Engineer: A phenylalanine on one loop of our target, a bacterial corrinoid adenosyltransferase, sits among several side chains of an 83-residue minibinder.

The target is: MIHLYTGDGKGKTTAAVGLATRARGHGERVLFVQFLKGGPTGEVEELERLGVDVRRLDRPCGFWYSLDPAAREAVVAEHNALLRGVLDELDGAAPPDLLVLDEFTYVYTTPMADPALCRQVLDAARKRGVELVLTGRNPGELAQYADYLSEIKAVRHPFDRGVPAREGVEF

The starting binder is: MSKVEEIRERIKALKEDKDIDEVIEKLFKIFEKGYKELGADYRLQNLEIALESIKEKKKEGKYKSPEDLVDDILNEFDFEFDV

The two are predicted to dock like this:
């Protein structure tokens, strides 16, 4: 099954992390691939402590808005390498039970990777019966691939009523 | 004032601008500069992604004023930096 967590509200990645945590609690193998980002983050370190196989860029991809064409090509090549590694896992003898492609929608729609390779990963995951989670805003045509399409909306926020941000809640 | 607080104040100051397209361009420059100032902080990349989504909402006519757009991105900023 393919899940797509989209929308402008908070919680897309948090939902995917929660699912990965539950899968690990059942002894399931989890592959968590994070696009665009590199280097240490708090959630990545905790996922690794739980035994999740986390894959991502060695360093941040840079600020896409300001990258020159050669730097953009390097980002594309790195994302394609991540996706080929994922395909190797999906085509191998022991694919993951859960695959998460975090921040995937912008990688696909911009594009920041080969769209045909992206679609091959989706098709391979479906063929092998791997549970697949995609996250990101503005999914474009990716929405048609989802069996579960979840949109997180920012319906109400305390700022709309003049309540300031509160320590330990919003920050 | 911390670098994070300085970046937030730069964003907030854009509420005084009248041209929403100019505000969007200024936001990208603020985030790029902040990205460098904070040592390639991934949270600024999250804000770049959020701003691209905001551009799509603007194309759909979902912003009535530059202030609404700036408020939207400030909420994203506050979430990322726990401010």
């Amino acid at each position: 099954m393919i899940h797509l967590y989209t929308g402008d509200g908070k919680g897309k990645t948090t939902a995917a992390v929660g699912l990965a945590t539950r899968a690990r609690g059942h002894g399931e193998r989890v592959l968590f691939v994070q696009f665009l980002k590199g280097g240490p983050t708090g959630e990545v370190e905790e996922l690794e402590r739980l035994g999740v196989d986390v894959r991502r860029l060695d360093r941040p991809c840079g600020f896409w808005y300001s990258l020159d064409p050669a730097a953009r090509e390097a980002v594309v090549a790195e994302h394609n390498a991540l996706l080929r590694g994922v395909l190797d896992e999906l085509d191998g003898a022991a694919p993951p039970d859960l695959l998460v492609l975090d921040e995937f929608t912008y990688v696909y729609t911009t594009p920041m990777a080969d769209p045909a390779l992206c679609r091959q990963v989706l098709d391979a995951a479906r063929k092998r019966g791997v549970e697949l989670v995609l996250t990101g805003r503005n999914p474009g045509e990716l929405a048609q691939y989802a069996d579960y399409l979840s949109e997180i909306k920012a319906v109400r926020h305390p700022f709309d009523r003049g309540v300031p941000a509160r320590e330990g809640v919003e920050f | 004032m911390s670098k994070v607080e300085e970046i937030r104040e730069r964003i907030k100051a854009l509420k005084e601008d009248k041209d929403i397209d100019e505000v969007i361009e200024k936001l990208f420059k603020i985030f790029e500069k902040g990205y460098k100032e904070l040592g390639a902080d991934y949270r600024l990349q999250n804000l770049e992604i959020a701003l691209e989504s905001i551009k799509e909402k603007k194309k759909e006519g979902k912003y009535k004023s530059p202030e609404d757009l700036v408020d939207d991105i400030l909420n994203e900023f506050d979430f990322e930096f726990d401010v």

Analyst: That is target F63, which meets binder helices 2 and 3. Helix 4 lies by target K10 and R137. Every structure and binding effect here is computed, not measured.

Engineer: Each trial is compared with the baseline, the best design so far. What do binder swaps L44E, E48M, E56Y and N75V do?

Analyst: They are predicted to weaken binding, and no reliable pose emerges. Binder E48 normally hydrogen-bonds to the backbone of target W64 and Y65. Methionine cannot replace those bonds, a plausible cause, though the four swaps are not separated.

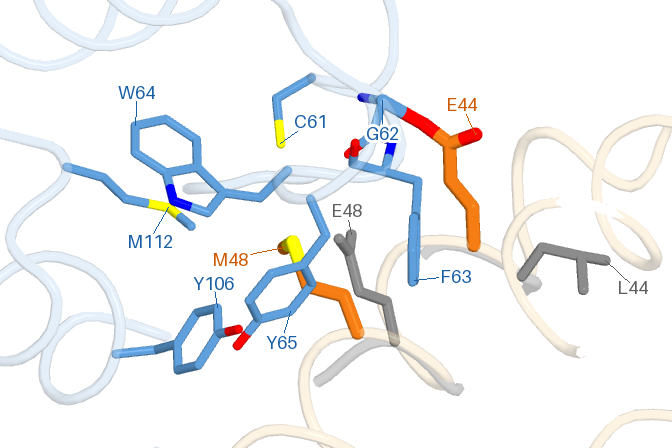
E48M and L44E near target F63, W64 and Y65, with old side chains gray, new ones orange and target residues blue. Throughout, dashed lines are the polar contacts of just the one model drawn; the discussion ignores those that don't recur across predictions.

Engineer: And Q45L, in helix 3?

Analyst: The predicted effect is neutral, so Q45 stays. A hydrogen bond to the backbone of target G62 gives way to packing against F63, apparently an even trade.

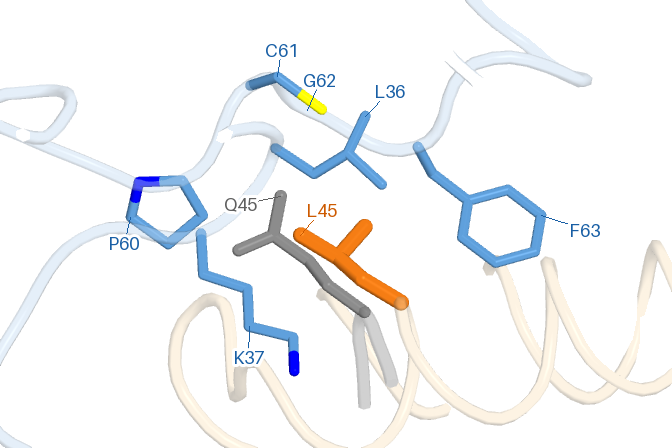
Q45L beside target G62 and F63.

Engineer: What about A40G, N75R, E76D and D78Y?

Analyst: This design is predicted to bind more tightly and becomes the baseline. Where N75 has no lasting contact, R75 lies against target H157 and F159 and forms a salt bridge with D160. Y78 meets target H157 and P158, and binder L74 now reaches F159. D76 keeps the salt bridge to target R137 but loses K10, while G40 holds no contact. The broader grip of helix 4 probably explains the gain.

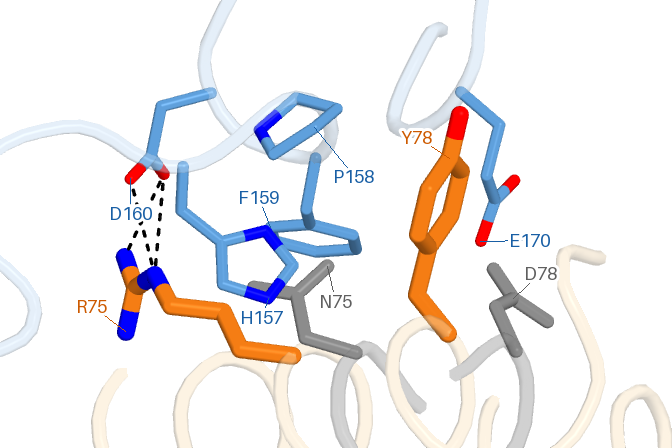
D78Y and N75R with target H157, P158, F159 and D160.

Engineer: How do F31Y and F79R fare?

Analyst: The predicted effect is strongly negative, with no dependable placement of the binder. Tyrosine adds a hydroxyl where F31 rests on target F63, and arginine puts a positive charge beside target K10. Either could be responsible.

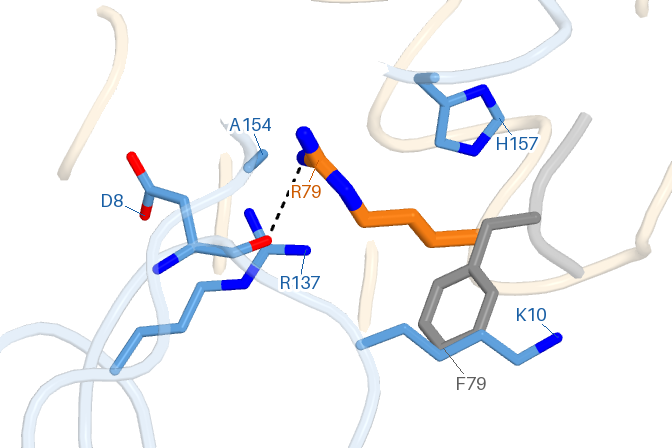
F79R near target K10, R137 and H157.

Engineer: What about F79D?

Analyst: It is predicted to strengthen binding and is carried forward. Aspartate keeps the contact with target K10 and adds packing and a hydrogen bond to H157. A small acid seems to suit this polar, basic patch better than a hydrophobic ring.

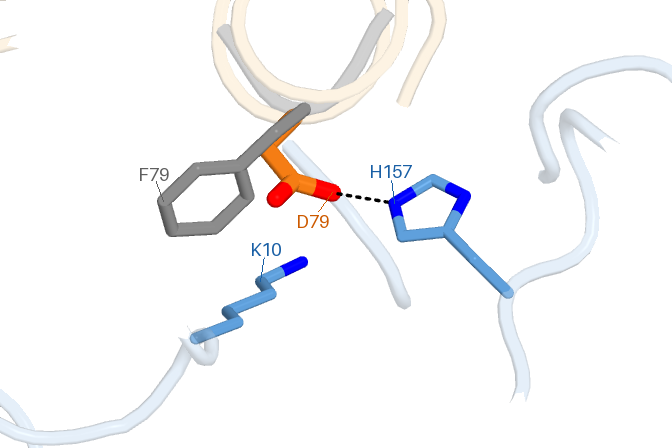
F79D with target K10 and H157.

Engineer: What comes of L44A, E48A, R75M and D82L?

Analyst: The variant is predicted to bind more weakly. M75 still lies against target H157 and F159 but cannot pair with D160, and A48 loses the bonds to the target backbone. Positions 44 and 82 remain marginal contacts, so the missing polar interactions are the likelier cause.

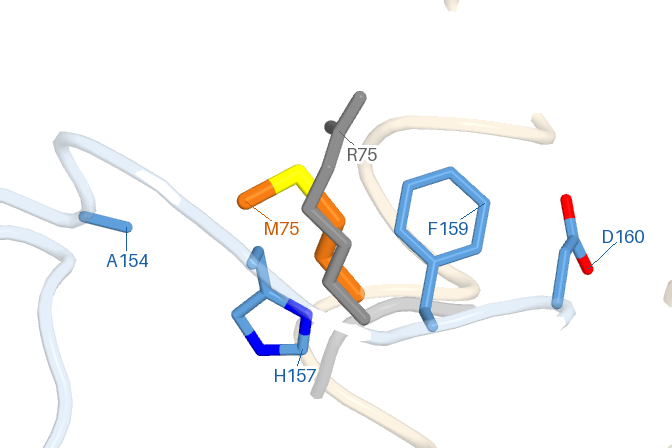
R75M beside target H157, F159 and D160.

Engineer: And S53D, in helix 3?

Analyst: Its predicted effect is negative. Aspartate gains a salt bridge to target R137 but gives up serine's hydrogen bonds to D8 and N138. In this baseline the bridge apparently fails to repay that loss, perhaps partly because target D8 is also acidic.

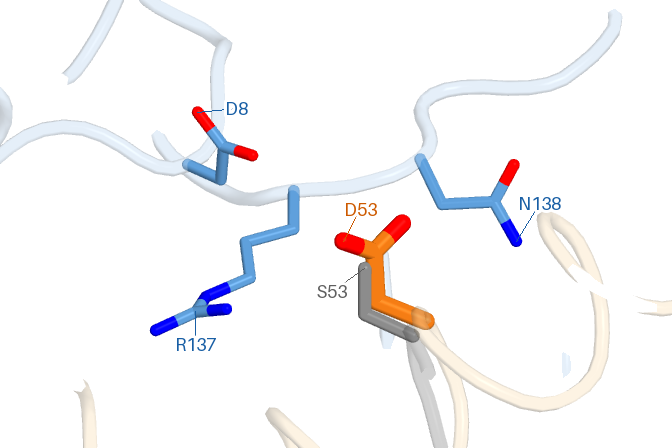
S53D among target D8, R137 and N138.

Engineer: What happens with E52D and R75A?

Analyst: They are predicted to weaken binding greatly. D52 still meets target Y106, but A75 loses all of arginine's contacts, and binder D71 and L74 both come off target F159. That suggests R75 anchors this stretch of helix 4, although E52D may contribute.

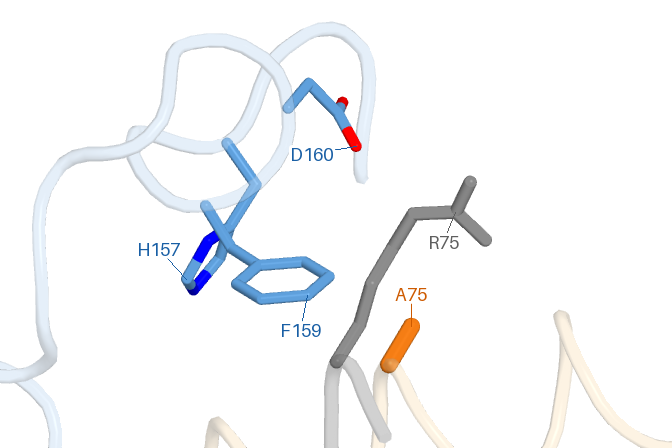
R75A with target H157, F159 and D160.

Engineer: How about K29Q, in helix 2?

Analyst: Predicted binding is essentially unchanged, and the baseline stands. K29 only grazes target Y65 and glutamine makes no stable contact, so little seems to be at stake.

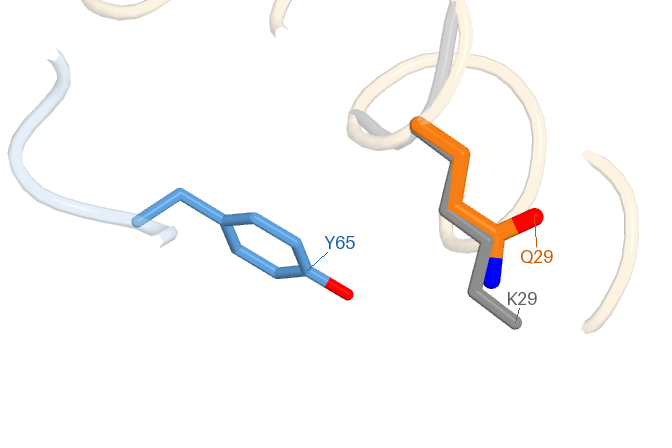
K29Q near target Y65.

Engineer: What if E32G accompanies S53D?

Analyst: The predicted effect is positive, and both enter the baseline. D53 again trades its hydrogen bonds for the bridge to target R137. Since that swap alone is unfavorable, E32G makes the difference here. Glycine gives up most of the contact with target F63 and S66, while binder F28 gains contact with F63. The helix may settle better against the loop, but the contacts do not establish why.

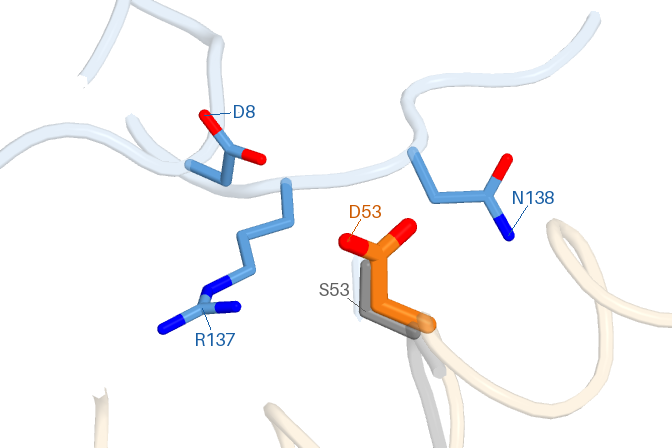
S53D beside target D8, R137 and N138.

Engineer: What do F31I, Y42K, E48D and K62R give?

Analyst: A design predicted to bind far more weakly. The shorter D48 bonds to the backbone of target W64 but no longer to Y65. K42 loses tyrosine's packing against target K37 and may be repelled by it. I31 still touches target F63, and a new salt bridge from binder R62 to target D8 does not rescue the set.

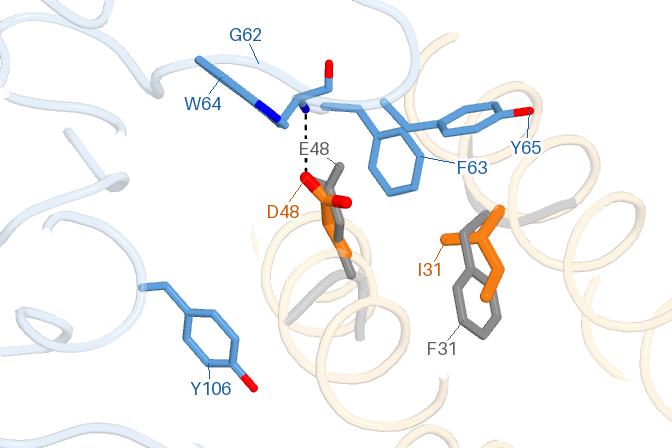
E48D and F31I near target F63, W64 and Y65.

Engineer: And F31M, Y42E, Q45L and E52Y?

Analyst: Together they are predicted to strengthen binding, and all are kept. E42 lies against target K37 and P60 and hydrogen-bonds to the backbone of G38 and G39, where glycine leaves room for a carboxylate. Y52 adds target W64 to the existing Y106 contact, placing a ring among rings. M31 and L45 both meet target F63. Q45L alone is neutral in the starting design, so positions 42 and 52 are plausible sources, but neither is isolated.

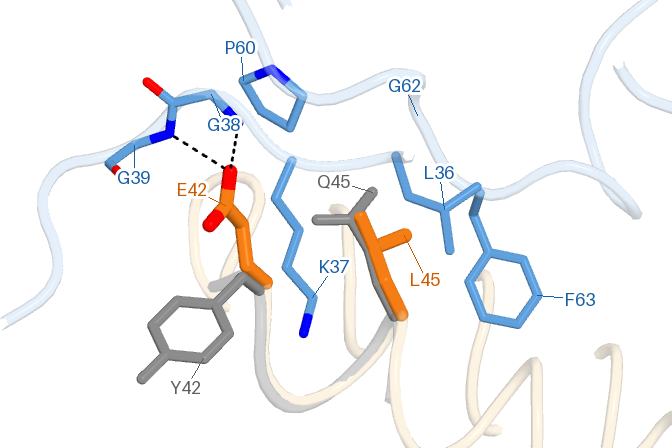
Q45L and Y42E with target K37, G38, G39, P60 and F63.

Engineer: What about Y35T, E48Y, A50E and D82F?

Analyst: The predicted effect is strongly negative, and the binder shifts position. Y48 loses the backbone bonds to target W64 and Y65, and T35 scarcely reaches G62 and F63. Binder E25 and E42 also lose their hydrogen bonds. E50 gains a salt bridge to target R137, apparently too little to compensate, and F82 stays peripheral.

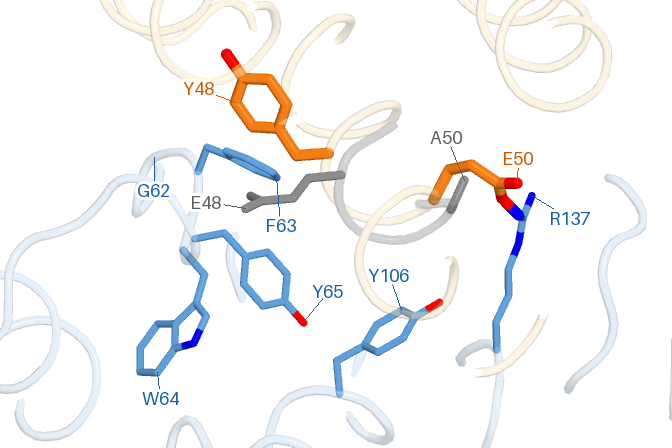
E48Y and A50E near target F63, W64, Y65 and R137.

Engineer: How do M31F and D82G compare?

Analyst: They leave predicted binding about the same and are not adopted. Either side chain at binder position 31 rests on target F63, and glycine at 82 removes only glancing contacts.

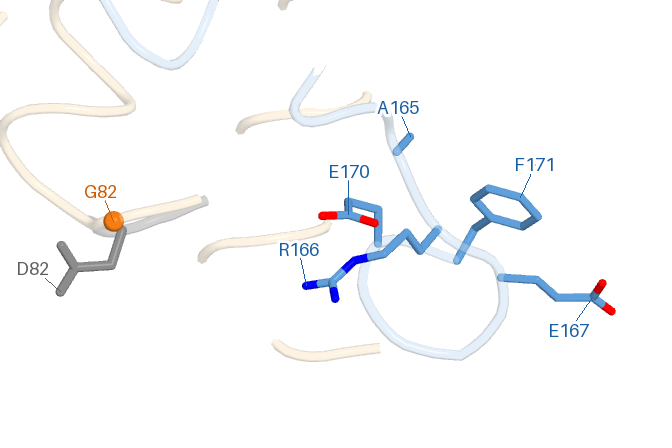
D82G near target R166, E167 and E170.

Engineer: What follows from Y35M, E42D, L45Q and I49V?

Analyst: They are predicted to weaken binding sharply. M35 loses target G62, V49 loses L36, and binder Y52 comes off target W64. Q45 trades target F63 for L36, K37 and a backbone bond to G62. D42 keeps its backbone bonds and adds a salt bridge to target R56, while binder D53 ends up near the like-charged target D8. Poorer hydrophobic packing may outweigh the polar gains.

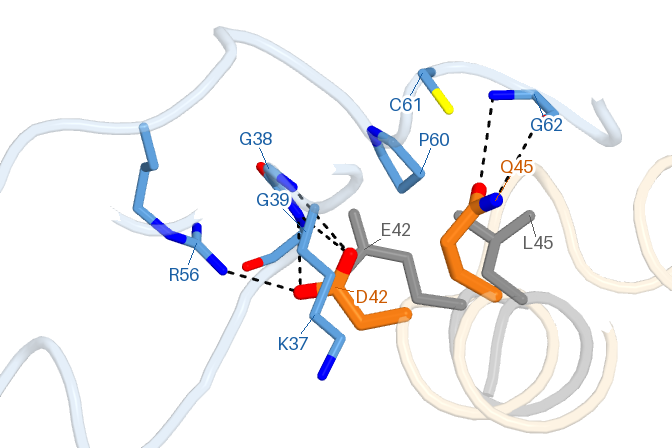
E42D and L45Q with target K37, G38, G39, R56 and G62.

Engineer: Which design comes out best overall?

Analyst: The one carrying F31M, E32G, A40G, Y42E, Q45L, E52Y, S53D, N75R, E76D, D78Y and F79D. It is predicted to bind far more tightly than the start, with a confidently modelled interface.

Its sequence is: MSKVEEIRERIKALKEDKDIDEVIEKLFKIMGKGYKELGGDERLLNLEIALYDIKEKKKEGKYKSPEDLVDDILRDFYDEFDV

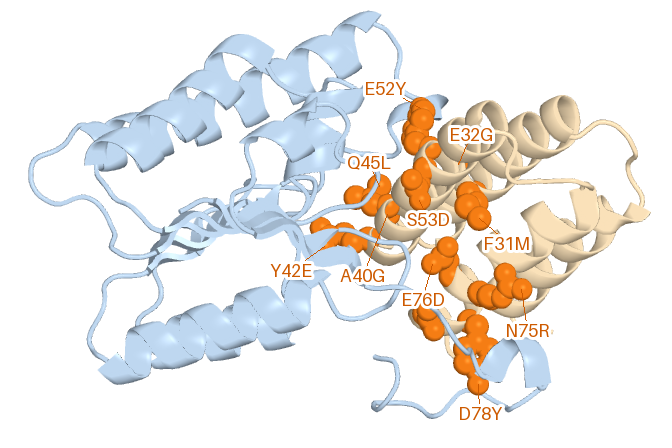
The final complex, with the target pale blue, the binder pale orange and side chains that differ from the start as orange spheres.

Engineer: So what does this target want from a binder?

Analyst: The predictions favor hydrophobic and aromatic side chains around its rings: binder M31, Y35 and L45 on target F63, F28 on Y65, and I49 and Y52 on Y106. Beside them, they favor acids that reach the target backbone, E48 for W64 and Y65 and E42 for G38 and G39. Every set replacing E48 fares worse, though none changes it alone.

On helix 4, they favor arginine at 75 for both packing and pairing with target D160, tyrosine at 78 against H157 and P158, and aspartate at 79 by K10 and H157. Binder D53 and D76 pair with target R137, but D53 appears in a gain only alongside E32G.

The predictions argue against shrinking binder positions 35, 48, 49 and 75, or placing positive charge by target K10 and K37, although that evidence comes from combined swaps. They also caution against gaining a salt bridge at the cost of existing hydrogen bonds or packing.